The target is a non-specific serine/threonine protein kinase from Mesangiospermae, possibly a single domain of it.

Target sequence: MCENIAAYLYVSLLHPFQIGNAAYHNDNLYEELKRSIPQLANLLLSAEEDKTKANAAGALSNLIRNSNKLCEDIVSKGALQALLKLVADCSAVALNPTRKDAINESPLKIALFSLAKMSSHQPCRQFIRSSELFPVIGRLRQSPESTIANYASLIINKVSEA

Starting nanobody, numbered sequentially rather than by an antibody scheme: DVQLVESGGGLVQAGGSLRVSCAASGRTSSLFSMGWFRQAPGKEREFVAAINYIDDSTYYADSVKGRFTISRDSAKNTVYLQMNSLKPEDTAVYYCAAEDLGSYYPSRRAEDMDYWGQGTQVTVSS

Computed backbone of the complex, before any changes:
């Protein structure tokens, strides 16, 4: 999974926003950038700041735009599981009936957006549908935040299609 | 499908201001971003600005940064482009455009857009 230490450190120095922006605007860099998938997955699971998690989720959504092959890597290198875990972790707070408006829901919104985009690709649909965390997405359709509820509904609809 | 309709174009003197609007209708629930492109006579369409609906992040071409501001109505069906300090070089047909679902960082390439408006003329006189 990880390359040699020097290559890993080089990829880890790139901010998730820079990785996502480069991937979206530079088809020629896709093979180089796919080595960032394990780093992005780690940021989803372990970053301290919500902005970093949100940017990592956004970067993953951009990586699949120009290559169906990256969908297989996103599954096999654990990034799709990391997105699902981030959704599950954030959903406990988002569905809390006593929660306050100060809660930052940006990582949840962007993770759901990324899952909705990945649901256009069959390997990702199969993974999402079979995950033990999938029922959390079903519950999120009840969110009082309309963006969250809409994205959850889109994921459910897409994974139900052939 | 999705229909995009621009309005607010017109003639303005250099240094002036103008605001153009883009109203979206139809199956708008699949739109997560909206952008503006422009095409001057004899030129290719070029990116101007975009906004994503997820967190309202905005993106601008270098030629318009500091002068143009993209924003949207909280209802998410109308996007605005406020154009200040207009120059004759800003003369173009302004098109709103959108990708179906799109990406968190909206595309700057016209060929990636799924929906286009009909365009609105902006003319800046010297």
């Amino acid at each position: 999974m990880c390359e040699n230490i020097a290559a890993y450190l080089y990829v880890s120095l790139l901010h998730p926003f820079q990785i996502g922006n480069a991937a979206y605007h530079n088809d020629n860099l896709y093979e180089e950038l796919k080595r960032s998938i394990p780093q992005l997955a780690n940021l989803l699971l372990s970053a301290e700041e919500d902005k970093t998690k949100a940017n990592a989720a956004g970067a993953l959504s951009n990586l699949i735009r120009n290559s169906n092959k990256l969908c297989e890597d996103i599954v096999s290198k654990g990034a799709l599981q990391a997105l699902l875990k981030l959704v599950a972790d954030c959903s406990a707070v988002a569905l809390n009936p006593t929660r306050k408006d100060a809660i930052n829901e940006s990582p949840l919104k962007i993770a759901l957006f990324s899952l909705a985009k990945m649901s256009s690709h069959q390997p990702c649909r199969q993974f999402i549908r079979s995950s033990e965390l999938f029922p959390v997405i079903g519950r999120l359709r009840q969110s009082p935040e309309s963006t969250i509820a809409n994205y959850a509904s889109l994921i459910i609809n897409k994974v139900s299609e052939a | 499908d999705v229909q995009l309709v621009e309005s607010g174009g017109g003639l303005v003197q250099a240094g002036g201001s103008l605001r153009v609007s883009c109203a979206a209708s139809g199956r708008t629930s699949s739109l997560f971003s909206m952008g503006w492109f422009r095409q001057a006579p004899g030129k290719e369409r070029e990116f101007v600005a975009a906004i994503n609906y997820i967190d309202d992040s905005t993106y601008y071409a270098d030629s318009v940064k500091g002068r143009f501001t993209i924003s949207r109505d909280s209802a998410k069906n109308t996007v605005y482009l406020q154009m200040n300090s207009l120059k004759p070089e800003d003369t173009a047909v302004y098109y709103c455009a959108a990708e179906d679902l799109g990406s968190y960082y909206p595309s700057r390439r016209a060929e990636d857009m799924d929906y286009w408006g009909q365009g609105t003329q902006v003319t800046v006189s010297s």

All structures and binding outcomes here are computational estimates, and none has been measured.

## Step 1: F32L/D55S

The predicted effect of F32L/D55S on binding is unfavorable. In the parent, the best design so far, F32 of CDR1 rests against target F113, Y151 and L154, while D55 of CDR2 only grazes target S106 and I110. The variant cannot be placed reliably, and the smaller hydrophobe and the lost charge cannot be judged separately.

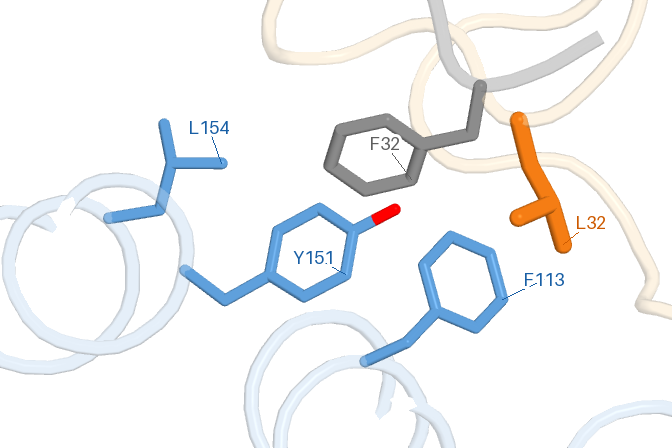
F32L beside target F113, Y151 and L154, with the old side chain gray, the new one orange and target residues blue. Throughout, dashed lines are the polar contacts of just the one model drawn; a bond that most other predictions lack is treated as absent in the text.

## Step 2: G102K

Relative to the parent, G102K lowers predicted affinity. The backbone of G102 in CDR3 hydrogen-bonds to target K117. Lysine adds bulk and a like charge near that residue, either of which could interfere, although no dependable pose emerges to show this.

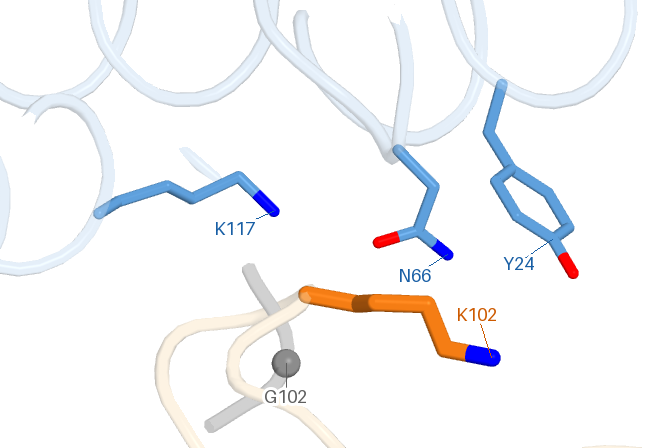
G102K with target Y24, N66 and K117.

## Step 3: F32Y

The F32Y variant is predicted to bind about as tightly as the parent, which is retained. Tyrosine keeps the ring that meets target F113, Y151 and L154 and adds a hydroxyl. The addition appears tolerated, but the variant's own contacts are uncertain.

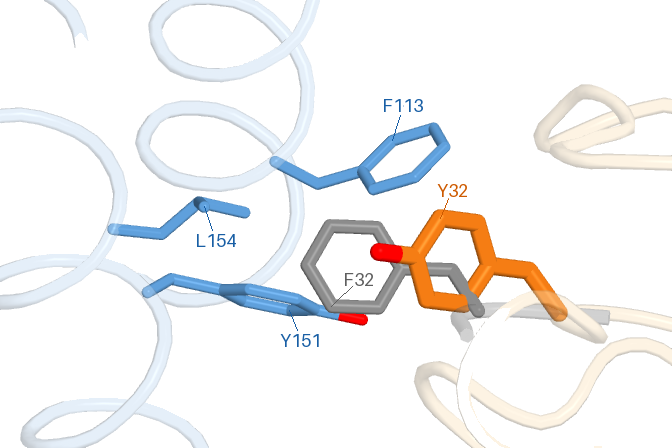
F32Y with target F113, Y151 and L154.

## Step 4: Y105R

Introducing Y105R decreases predicted affinity. The parent's CDR3 tyrosine lies against target F17 and N62. A flexible, charged arginine is plausibly a poorer partner for the nonpolar ring of F17, though the model does not settle on a binding mode.

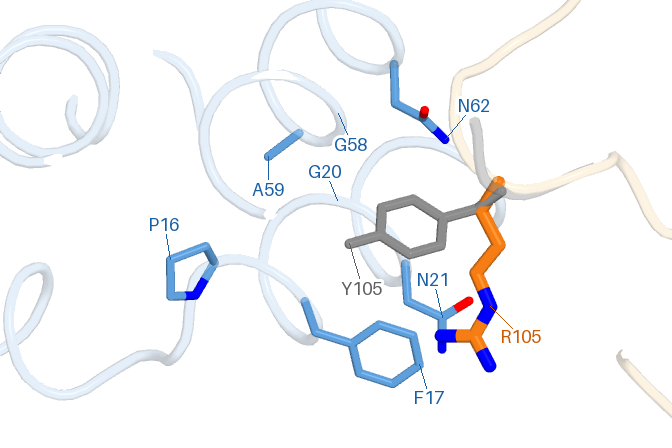
Y105R laid onto the parent's pose, with target F17, N21 and N62.

## Step 5: G102S

With G102S, computed binding comes out weaker than for the parent. Serine is small and neutral, so charge alone is unlikely to explain the sensitivity of this position. The bond to target K117 may depend on the close approach or backbone angles that glycine allows, but the variant's placement is unresolved.

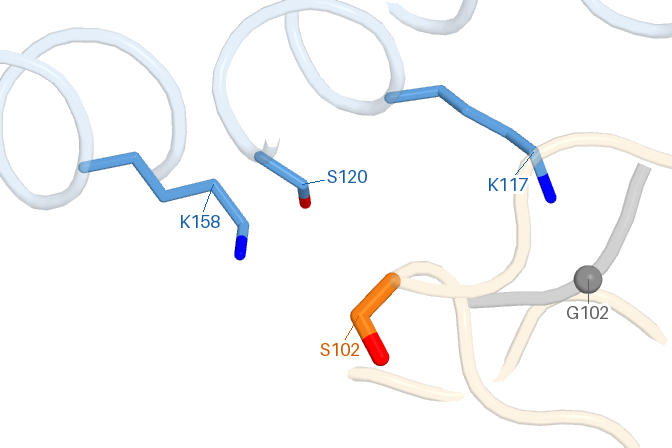
G102S superimposed on the parent's pose, with target K117, S120 and K158.

## Step 6: Y104H

For Y104H, the predicted effect on binding is unfavorable. Y104 of CDR3 lies over target G58 and I110, where the absence of a side chain on G58 presumably leaves room for a broad ring. The smaller, more polar histidine may cover this surface less well, and it yields no reliable pose.

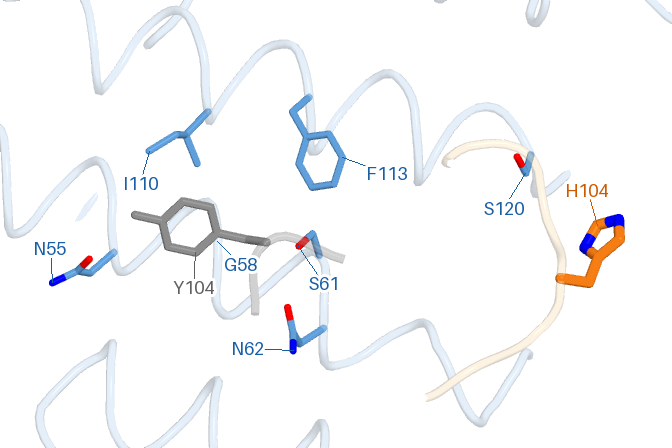
Y104H laid onto the parent's pose, with target G58, N62 and I110.

## Step 7: Y104G

Y104G lowers modelled affinity relative to the parent. Glycine removes the whole side chain that covers target G58 and I110, and may also loosen the loop. The variant's geometry is uncertain, but the result suggests that the ring contributes useful packing.

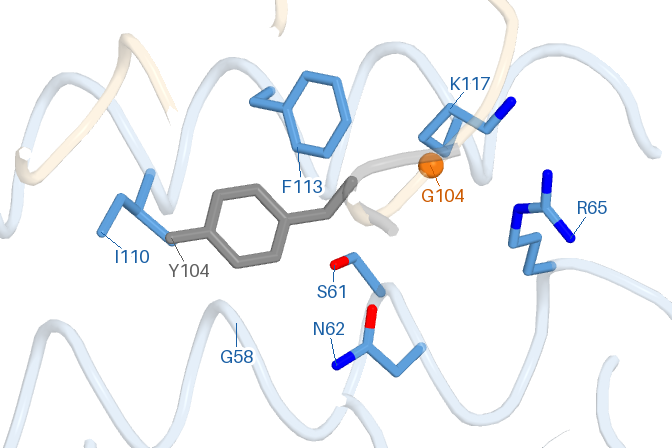
Y104G with target G58, N62 and I110.

## Step 8: L101S/Y104I

The L101S/Y104I variant is predicted to bind less tightly than the parent. L101 of CDR3 only brushes target F113, S120, L154 and K158, and serine makes it shorter and polar. Isoleucine keeps binder position 104 hydrophobic but lacks a flat face for target G58. No trustworthy complex emerges, and either substitution could be responsible.

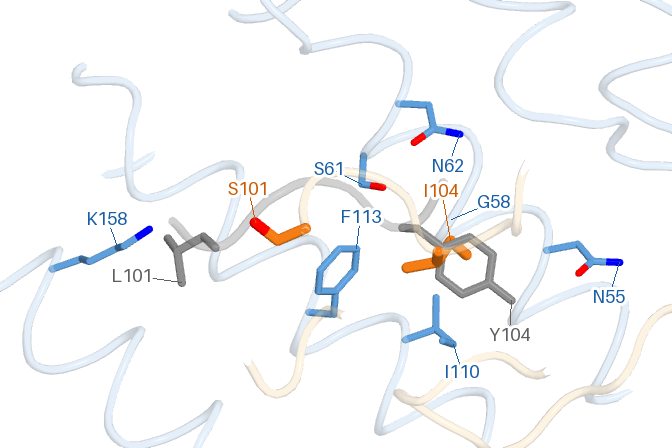
L101S/Y104I with target G58, I110, F113 and K158.

## Step 9: S107D/R109S

Introducing S107D/R109S into CDR3 reduces predicted affinity. In the parent, S107 sits against target Y24, while R109 has no persistent partner. The pair makes the loop more negative and puts a carboxylate where a small neutral group meets an aromatic ring. That may be costly, but the pose is too uncertain to tell.

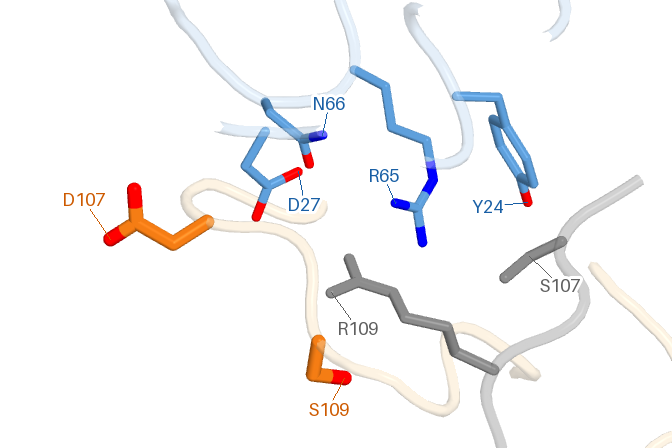
S107D/R109S superimposed on the parent's pose, with target Y24, D27 and R65.

## Step 10: M113Y

With M113Y, computed binding comes out stronger, and the variant becomes the parent. Neither methionine nor tyrosine at this CDR3 position touches the target consistently. Elsewhere, binder Y104 gains a backbone hydrogen bond to target N62, and binder F32 loses its packing on target L154. The effect is presumably indirect, perhaps through the shape of the loop.

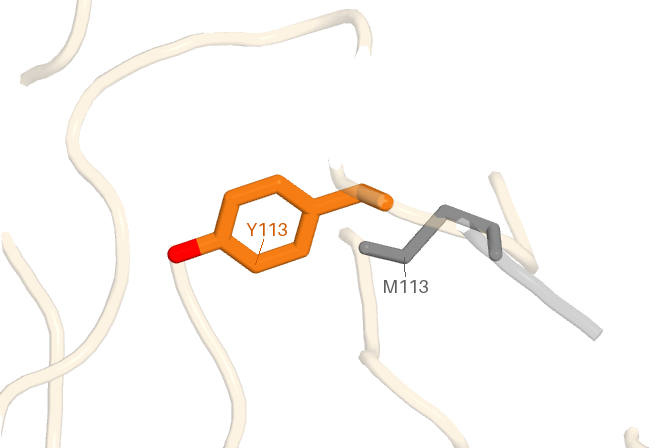
M113Y, with no target residue close enough to be drawn.

## Step 11: F32N

The predicted effect of F32N is favorable, and it is carried forward. Asparagine packs on target F113, as phenylalanine does in the parent, but the nanobody shifts. Binder L101 now lies against target F113 and K117, and binder S29 against target N150. The shift costs the hydrogen bonds from binder D55 to target S106 and from the binder's Y104 backbone to target S61, along with the packing of binder S103 on target N62.

A compact polar residue may let CDR3 settle differently against the helix bearing target F113. Smaller size is not obviously sufficient, since leucine, paired with D55S, scores worse in step 1.

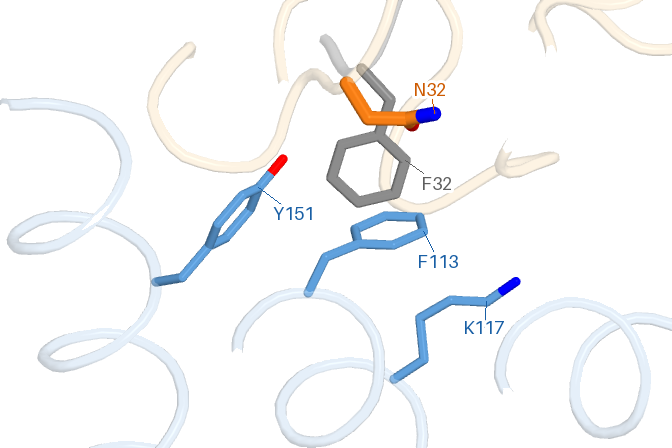
F32N with target F113, K117 and Y151.

## Step 12: S103L/Y105P

S103L/Y105P raises predicted affinity, and the variant becomes the parent. Before the change, binder S103 only skims target N62 and R65, and binder Y105 has just marginal contact with target N55 and N62. Afterwards, L103 packs on target Y24 and N62, and P105 on target F17. Binder D112 also comes to rest on target Y24, while binder S29 and R109 lose their packing on target N150 and N21, respectively.

Leucine offers nonpolar surface that serine lacks, and proline can lie against an aromatic ring while stiffening the loop. Both are plausible contributors, but neither is tested alone.

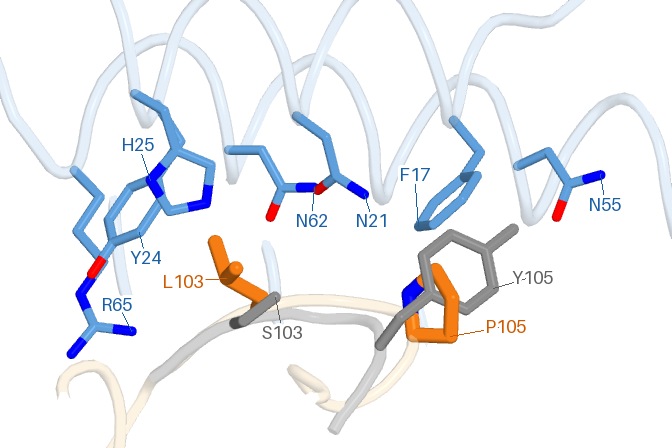
S103L/Y105P with target F17, Y24, N62 and R65.

## Step 13: N32M/Y104R

The N32M/Y104R variant is predicted to bind far less tightly than the parent. Y104 now hydrogen-bonds to target K51, covers target G58 and I110, and bonds through its backbone to target N62. Arginine would trade that ring for a positive charge near a lysine, while methionine lengthens the binder side chain facing target F113. Both could disturb the interface, and no credible pose distinguishes their effects.

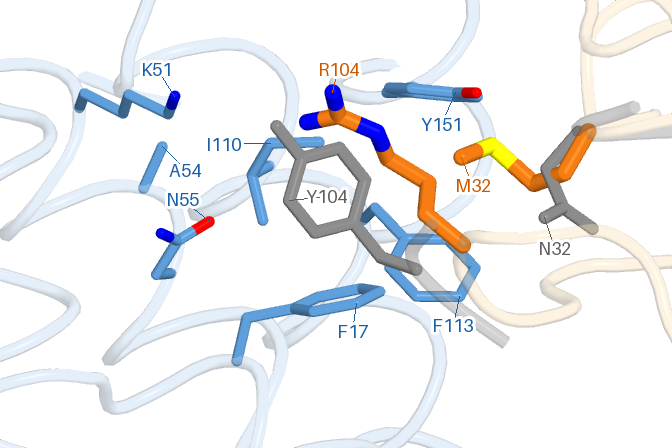
N32M/Y104R with target K51, I110, F113 and Y151.

## Step 14: I54H/P105I

Introducing I54H/P105I sharply decreases predicted affinity. I54 of CDR2 nestles among target K109, I110, F113 and Y151, a largely nonpolar setting that may suit a polar imidazole poorly. P105I removes the backbone constraint from the residue facing target F17. The variant's position is undetermined, as is each substitution's share of the loss.

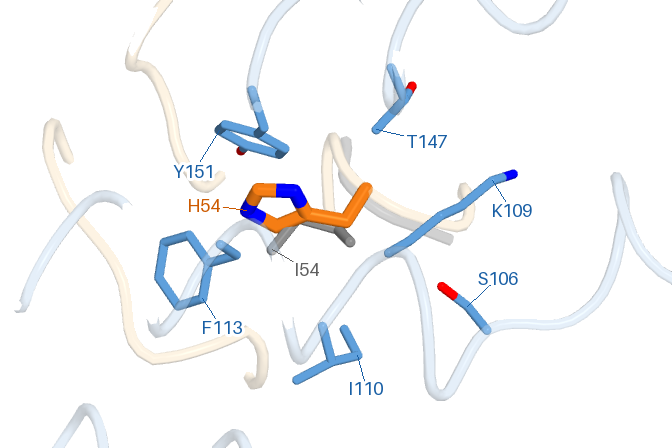
I54H laid onto the parent's pose, with target K109, I110, F113 and Y151.

## Step 15: G102D/P105I

With G102D/P105I, computed binding comes out far weaker than for the parent, which stays. Aspartate might seem a natural partner for target K117, but the existing bond uses the binder's backbone, and the loss is consistent with a need for glycine. However, P105I again replaces the proline on target F17 and could account for much of the drop. No reliable structure separates these explanations.

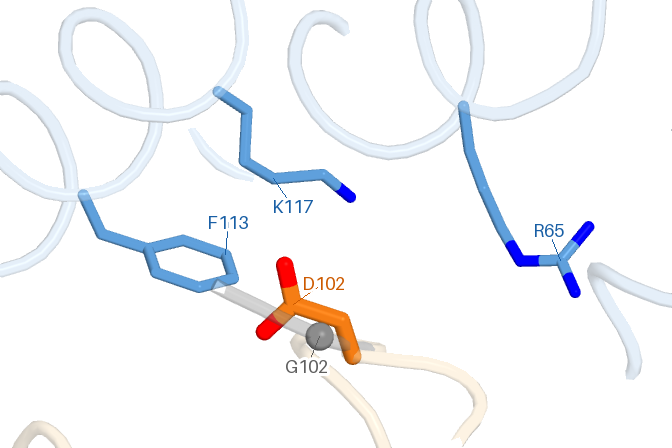
G102D with target R65, F113 and K117.

## Step 16: N32G/I54T

The predicted effect of N32G/I54T is unfavorable, so the parent is kept. Binder G32 loses the packing of N32 on target F113 and only grazes target Y151. Binder T54 still meets target K109, I110 and Y151 and adds a hydrogen bond to Y151, but it too loses F113. Although binder Y104 now packs on target F113, the new contacts apparently do not compensate for the reduced coverage by CDR1 and CDR2.

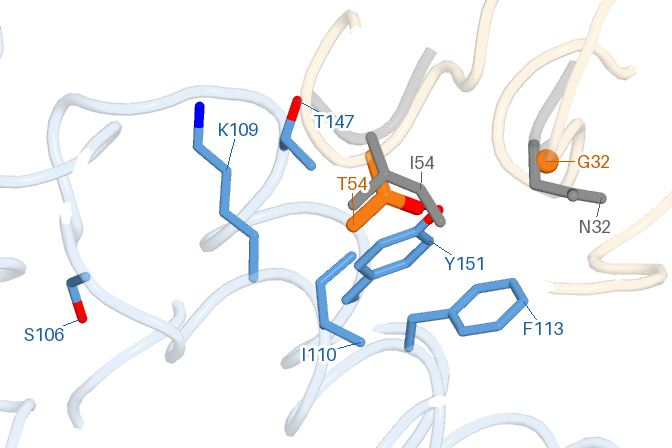
N32G/I54T with target K109, I110, F113 and Y151.

## The resulting design

The best design carries F32N/S103L/Y105P/M113Y. Its interface is modelled with confidence, and its predicted binding is far stronger than that of the starting nanobody.

Final sequence: DVQLVESGGGLVQAGGSLRVSCAASGRTSSLNSMGWFRQAPGKEREFVAAINYIDDSTYYADSVKGRFTISRDSAKNTVYLQMNSLKPEDTAVYYCAAEDLGLYPPSRRAEDYDYWGQGTQVTVSS

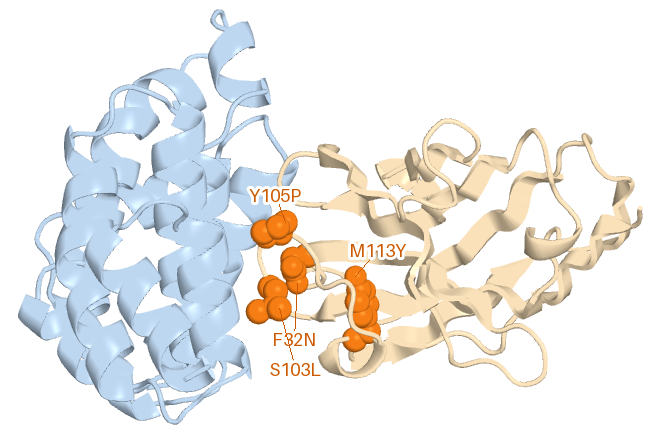
The final complex, with the target pale blue, the binder pale orange and side chains that differ from the start as orange spheres.

The predictions favor a binder that covers the helical surface around target F113. Binder I54 supplies a branched hydrophobe to target K109, I110, F113 and Y151, and binder L101 packs on target F113, K117 and L154. At binder position 32, compact asparagine fares better than an aromatic ring. Tyrosine at binder position 113 appears to help indirectly.

The center of CDR3 appears to need glycine at 102, bonding through its backbone to target K117, and tyrosine at 104, covering target G58 and I110 and hydrogen-bonding to target K51 and N62. Leucine at 103 and proline at 105 are favored as a pair, against target Y24 and F17, respectively. Polar contacts complete the modelled interface: binder E99 and D114 form salt bridges with target R65, binder R109 hydrogen-bonds to target H25, and binder D112 to target Y24, though none of these is tested alone.

The predictions argue against adding a side chain at binder position 102, replacing the tyrosine at 104, or putting arginine at 105. On the weaker evidence of paired substitutions, they also disfavor isoleucine at 105, polar residues at 54, and leucine, methionine or glycine at 32.